# Binding a mixed polar and hydrophobic site on a DUF952 protein

A site that mixes acidic, polar and hydrophobic groups poses a problem of desolvation. Covering a nonpolar side chain is generally favorable, but a polar group stripped of its water needs a new partner. An antibody Fv faced such a surface on the DUF952 domain-containing protein from Deinococcus.

Target sequence: MTHITTPAAWAAAQRAGVYSAPSMEMQGFIHLSAPAQVIGVANFLYAGQSGLLLLVIDPAKLRAELRWEEYEPGSPHFPHLYGPLNLDAVTEVLPFEAGADGRFELPARLRS

Starting Fv, heavy and light chains: VH: EVQLVQSGAEVKKPGASVKVSCKASGYNFTLKKMHWVRQAPGQGLEWIGGILVTYGIPYYRRKFQGRVTMTADTSTSTVYMELSSLRSEDTAVYYCARRNLRTPPPKYALHYWGQGTLVTVSS VL: DVQVTQSPSSLSASVGDRVTITCRSSQSLYRFDVNITVSWYLHKPGKAPQLLIYDISSRASGVPDRFSGSGSGTDFTLTISSLQPEDFATYYCLQAWIQGITFGQGTKVEIK

Every structure and binding verdict here came from computation, with no experimental measurement behind it. Numbering is sequential along each chain; antibody residues are marked heavy or light, and unmarked residues belong to the target. Each mutant was built on and compared with the reference, the best design up to that point.

## 1. Heavy R99->Y

Heavy R99->Y ranked worse than the starting design, which remained the reference. This CDR-H3 arginine had formed a salt bridge with E25 and a hydrogen bond to its backbone. The mutant could not be placed reliably on the target, so its contacts were unknown, although losing the charge pair was a plausible cause.

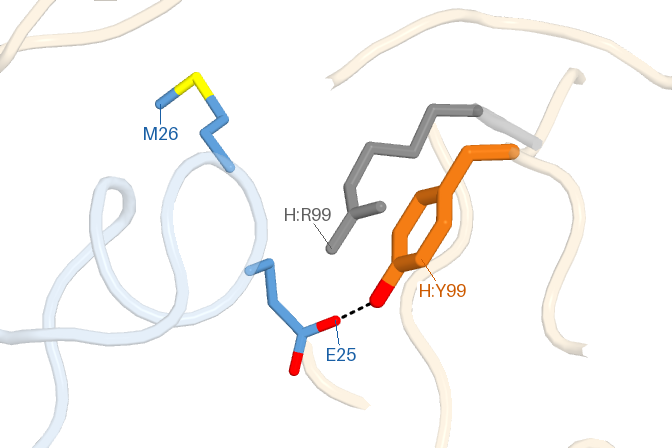
Heavy R99->Y beside E25 and M26, with the old side chain gray, the new one orange and target residues blue. The close-ups each come from a single predicted structure, whose polar contacts are dashed; the text goes by what most predictions agree on, which may be fewer bonds.

## 2. Heavy Y108->F

With heavy Y108->F, the modelled interface improved, and the mutant became the reference. The CDR-H3 tyrosine had rested against M26, whereas phenylalanine lay against both E25 and M26. Removing the hydroxyl may have let the ring settle more closely, with less polar surface to desolvate.

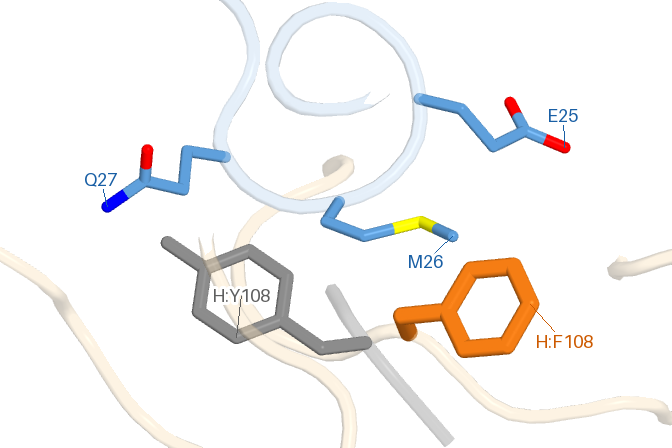
Heavy Y108->F with target E25, M26 and Q27.

## 3. Heavy Y59->R

Heavy Y59->R ranked worse and was dropped. In CDR-H2, tyrosine had packed against P22, which arginine only grazed. Aromatic faces pair well with proline rings, and a flexible, charged chain was probably a poor substitute. Hydrogen bonds from heavy R62 to Q49 and between the backbones of light I98 and S23 also disappeared.

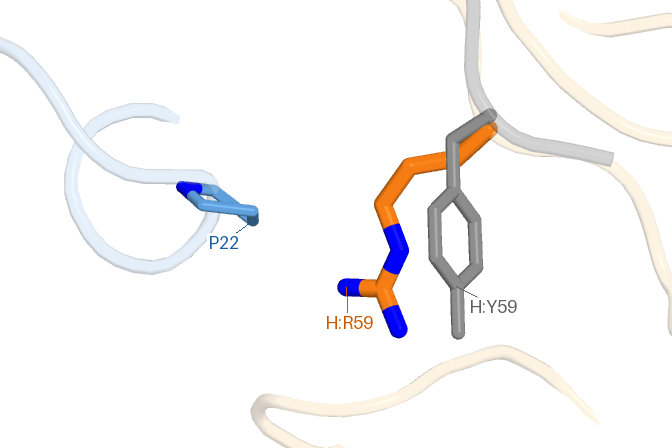
Heavy Y59->R near P22, with the old binder superimposed on the new pose.

## 4. Heavy I57->M / heavy R99->N / light R31->M

Under heavy I57->M / heavy R99->N / light R31->M, the modelled interface deteriorated sharply, and the reference stood. Heavy M57 in CDR-H2 traded A16 and V18 for A13, Y19 and S20, while light M31 in CDR-L1 kept the contact with F44. Short, neutral heavy N99 scarcely reached E25. The missing salt bridge was a likely contributor, though its share could not be separated.

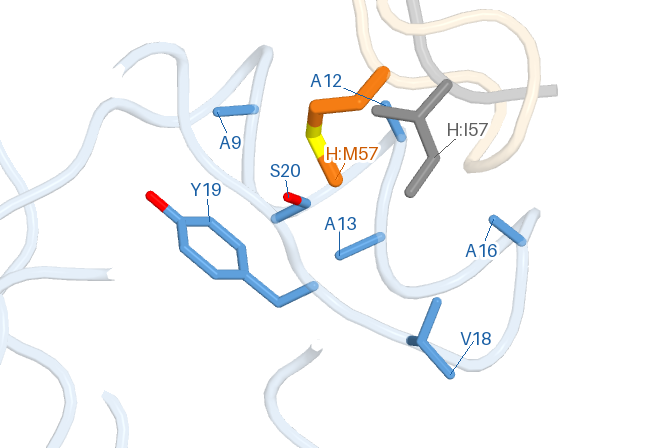
Heavy I57->M among target residues including A13, A16, V18, Y19 and S20.

## 5. Light F32->Y

Light F32->Y ranked worse and was not kept. The CDR-L1 phenylalanine had covered G40, V41 and F44; tyrosine lost V41, and neighboring light D33 lost Y71. An added hydroxyl may have been awkward to accommodate on this nonpolar stretch of helix.

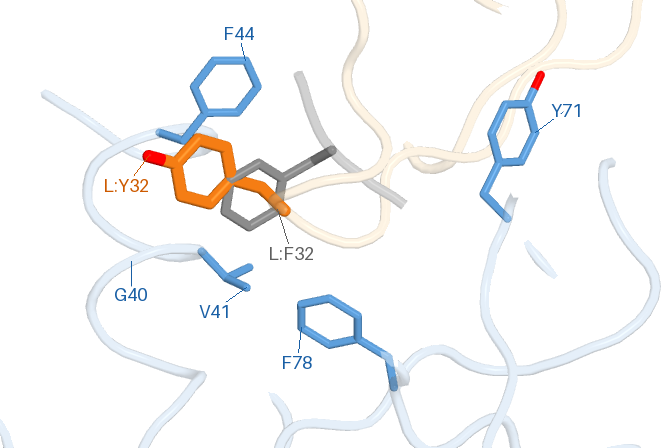
Light F32->Y with G40, V41, F44, Y71 and F78.

## 6. Light S28->T

Light S28->T left the ranking essentially unchanged, so serine stayed. It had only brushed F44 from CDR-L1, and threonine made no consistent target contact, as suited a peripheral position. The hydrogen bond from heavy R62 to Q49 vanished here too, suggesting that its loss alone mattered little.

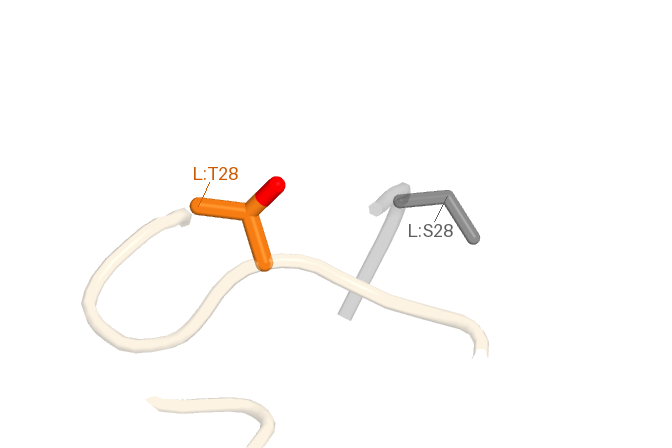
Light S28->T, with the old binder overlaid on the new pose and no target residue near enough to draw.

## 7. Heavy L52->D / light I98->N

Heavy L52->D / light I98->N ranked far better, and both mutations were carried forward. In CDR-L3, light I98 had leaned on H31 and L45. Asparagine retained the H31 packing and the backbone bond with S23, and added hydrogen bonds to Q27 and H31. The backbone of light N35 also gained a bond to Q27.

An amide can both donate and accept hydrogen bonds, which probably suited these polar neighbors. Heavy position 52 in CDR-H2 hardly met S20 before or after, making the light mutation the likelier explanation, but neither was tested alone.

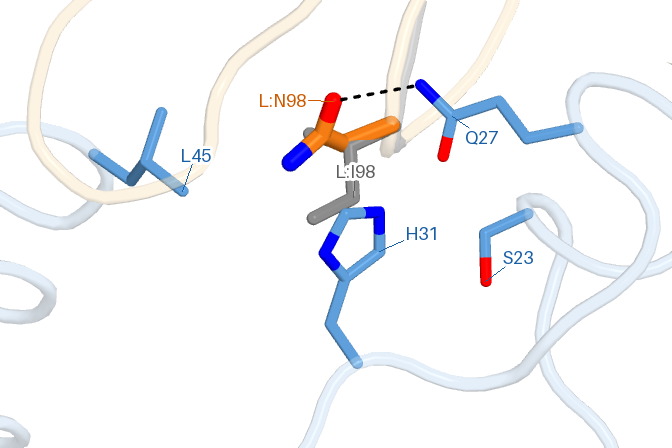
Light I98->N with S23, Q27, H31 and L45.

## 8. Light I101->W

After light I101->W, the modelled interface deteriorated greatly, so isoleucine was retained. It had sat against M26, whereas tryptophan contacted P22 instead. Nearby in CDR-L3, light N98 lost its hydrogen bonds with S23 and Q27, and light N35 in CDR-L1 also let go of Q27. The bulky indole apparently disturbed the adjoining polar network.

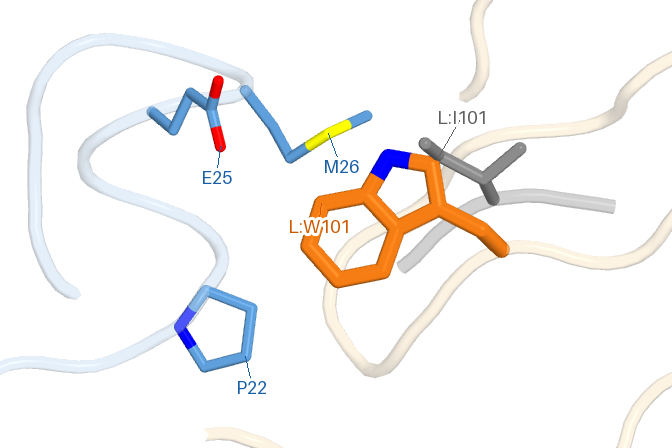
Light I101->W with P22, E25 and M26.

## 9. Heavy K33->A / light L29->V / light N35->R

The combination heavy K33->A / light L29->V / light N35->R ranked better and became the reference. Light R35 in CDR-L1 preserved the backbone bond to Q27, reached F29 and Y71, and hydrogen-bonded to the backbone of E70. Arginine can lie along aromatic rings while its tip donates to a carbonyl.

Heavy A33 in CDR-H1 gave up most of the lysine's contact with E25, and light V29 lost a faint touch on F44. The arginine's reach may have outweighed these losses, although the individual effects were unresolved.

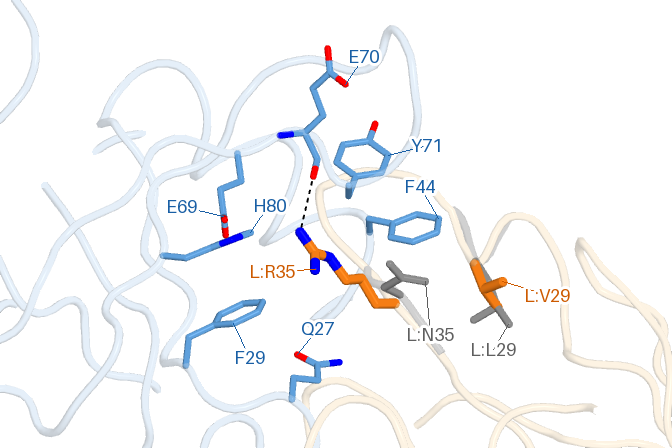
Light N35->R / light L29->V with target residues including Q27, F29, F44, E70 and Y71.

## 10. Heavy T54->K / light V34->G / light N98->D

Heavy T54->K / light V34->G / light N98->D ranked far worse and was discarded. Heavy position 54 in CDR-H2 had no lasting contact in either form. Glycine removed the CDR-L1 valine's packing against F44 and L45, while light D98 kept the S23 backbone bond but lost the bonds to Q27 and H31. Aspartate lacks the amide's donor and is costlier to bury, so both light mutations could have contributed.

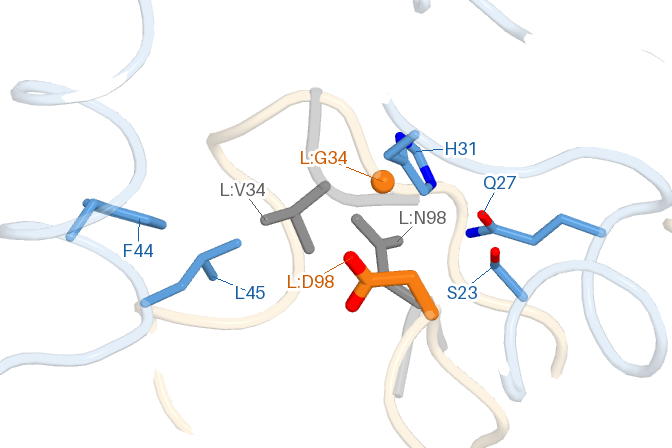
Light N98->D / light V34->G with S23, Q27, H31, F44 and L45.

## 11. Heavy I57->L / light V34->Y / light I101->S

With heavy I57->L / light V34->Y / light I101->S, the ranking held about level, and the reference was unchanged. Heavy L57 added A12 and Y19 to the existing contacts, light Y34 still covered F44 and L45, and light S101 largely withdrew from M26. Either each mutation was tolerated, or gains and losses cancelled.

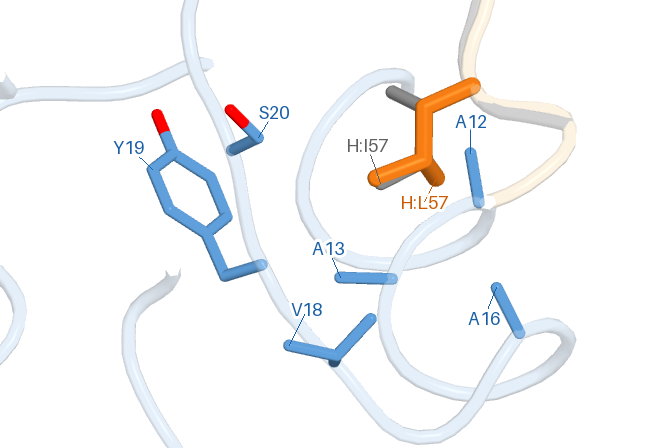
Heavy I57->L with A12, A13, A16, V18, Y19 and S20.

## 12. Heavy R99->Y / heavy F108->T

Heavy R99->Y / heavy F108->T made the modelled interface deteriorate severely, and neither was kept. Tyrosine touched E25 but could not replace the salt bridge. Threonine retained M26 without the ring's contact with E25, and heavy H35 lost its hydrogen bond to that glutamate. The carboxylate was probably left short of partners.

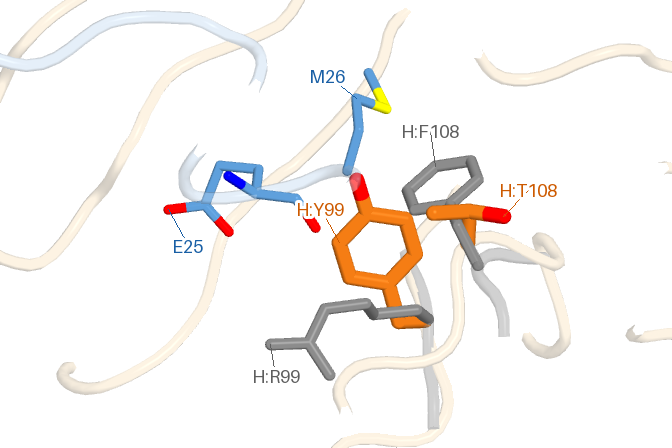
Heavy F108->T / heavy R99->Y beside E25 and M26.

## 13. Heavy P106->E / heavy F108->S / light G100->L

The mutant heavy P106->E / heavy F108->S / light G100->L ranked far worse and was set aside. The CDR-H3 proline had rested on Q27, which glutamate merely skimmed, and heavy S108 kept M26 but lost E25. In CDR-L3, light L100 lacked even the glycine's faint contacts with P22 and M26. Thinner packing was a possible cause, as was altered loop shape after replacing proline and glycine.

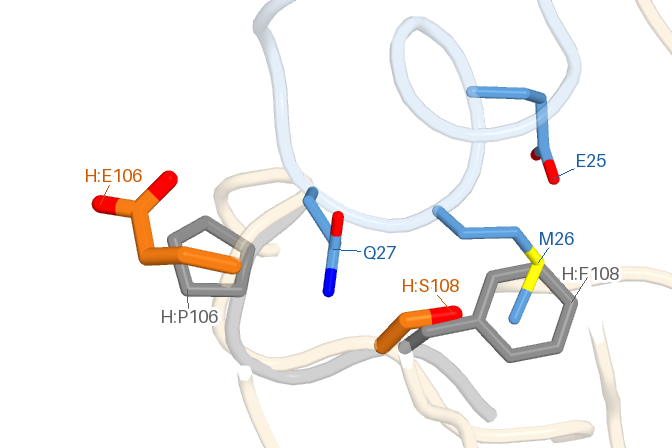
Heavy F108->S / heavy P106->E with E25, M26 and Q27.

## 14. Heavy Y55->F / heavy F108->M / light I101->N

Heavy Y55->F / heavy F108->M / light I101->N ranked worse, leaving the reference in place. Heavy F55 in CDR-H2 preserved contacts with V18 and P84, and light N101 still met M26, though with a polar group. Heavy M108 held M26 but lost E25, while heavy P105 came away from Q27 and G28. A looser CDR-H3 fit may have contributed.

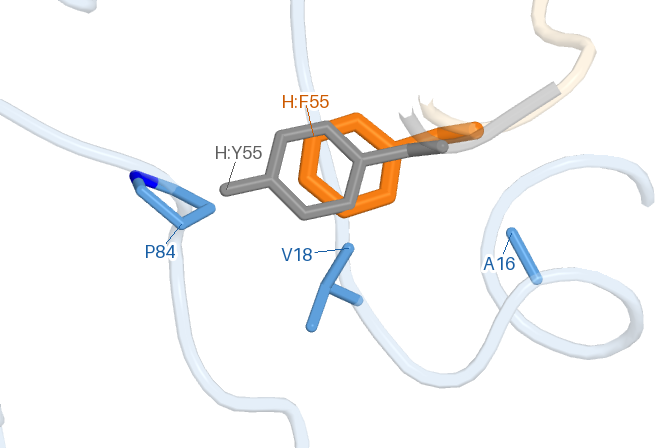
Heavy Y55->F with A16, V18 and P84.

## 15. Light S28->F / light D33->L / light I101->Y

With light S28->F / light D33->L / light I101->Y, the modelled interface deteriorated steeply, and none was adopted. Light D33 in CDR-L1 had hydrogen-bonded to H31 and H80 while nestled against Y71, F78 and H80. Leucine, whose side chain cannot form such bonds, met L45 instead, and the pose shifted. Light F28 still only grazed F44, and light Y101 stayed on M26. Losing the histidine bonds was a likely cause, though the added bulk could also have mattered.

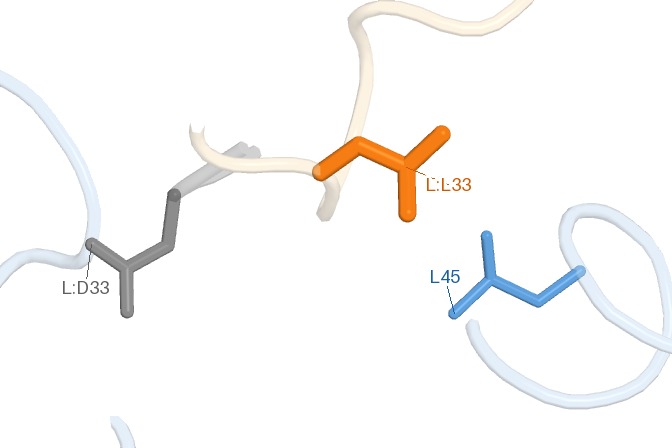
Light D33->L near L45, with the old binder superimposed on the new pose.

## 16. Heavy R99->Q / heavy F108->Y / light F32->Y

Heavy R99->Q / heavy F108->Y / light F32->Y ranked worse and was not retained. Glutamine gave up the salt bridge with E25, although heavy Y108 added a hydrogen bond to that residue. Light Y32 kept its helix contacts but lost a backbone bond to Y71. The result agreed with the single mutants, which had favored phenylalanine at both aromatic positions.

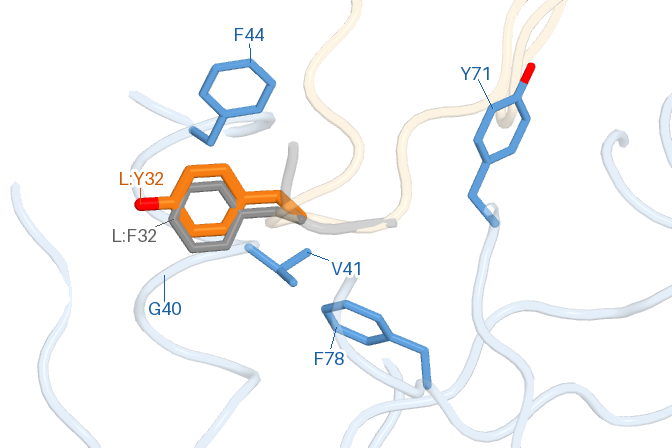
Light F32->Y beside G40, V41, F44, Y71 and F78.

## What the target wanted from a binder

Mutant 9 was the best overall, ranking far better than the start, with a confidently predicted interface. It carried heavy K33->A / heavy L52->D / heavy Y108->F and light L29->V / light N35->R / light I98->N.

Final Fv: VH: EVQLVQSGAEVKKPGASVKVSCKASGYNFTLKAMHWVRQAPGQGLEWIGGIDVTYGIPYYRRKFQGRVTMTADTSTSTVYMELSSLRSEDTAVYYCARRNLRTPPPKFALHYWGQGTLVTVSS VL: DVQVTQSPSSLSASVGDRVTITCRSSQSVYRFDVRITVSWYLHKPGKAPQLLIYDISSRASGVPDRFSGSGSGTDFTLTISSLQPEDFATYYCLQAWNQGITFGQGTKVEIK

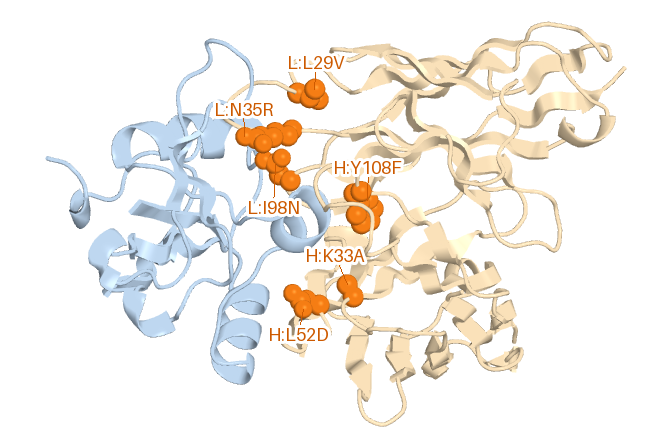
The final complex, with the target pale blue, the binder pale orange and side chains that differ from the start as orange spheres.

The predictions favored a positive partner for E25, supplied by heavy R99 and supported by heavy H35, with phenylalanine at heavy 108 covering E25 and M26. Around Q27, H31 and H80, they favored short hydrogen-bonding side chains, namely light N98 and light D33, with light R35 extending toward F29, E70 and Y71. The evidence for these light positions came from combined mutations. The helix bearing F44 and L45 was best served by phenylalanine at light 32 and a side chain with nonpolar bulk at light 34, while P22 suited the ring of heavy Y59.

The predictions disfavored neutral residues at heavy 99, arginine at heavy 59, a ring hydroxyl at light 32 or heavy 108, and large aromatics at light 101. Combinations that removed the ring at heavy 108, the carboxylate at light 33 or the amide at light 98 also ranked lower. Overall, the favored design gave the target's polar groups matching partners and covered the hydrophobic patches beside them without crowding.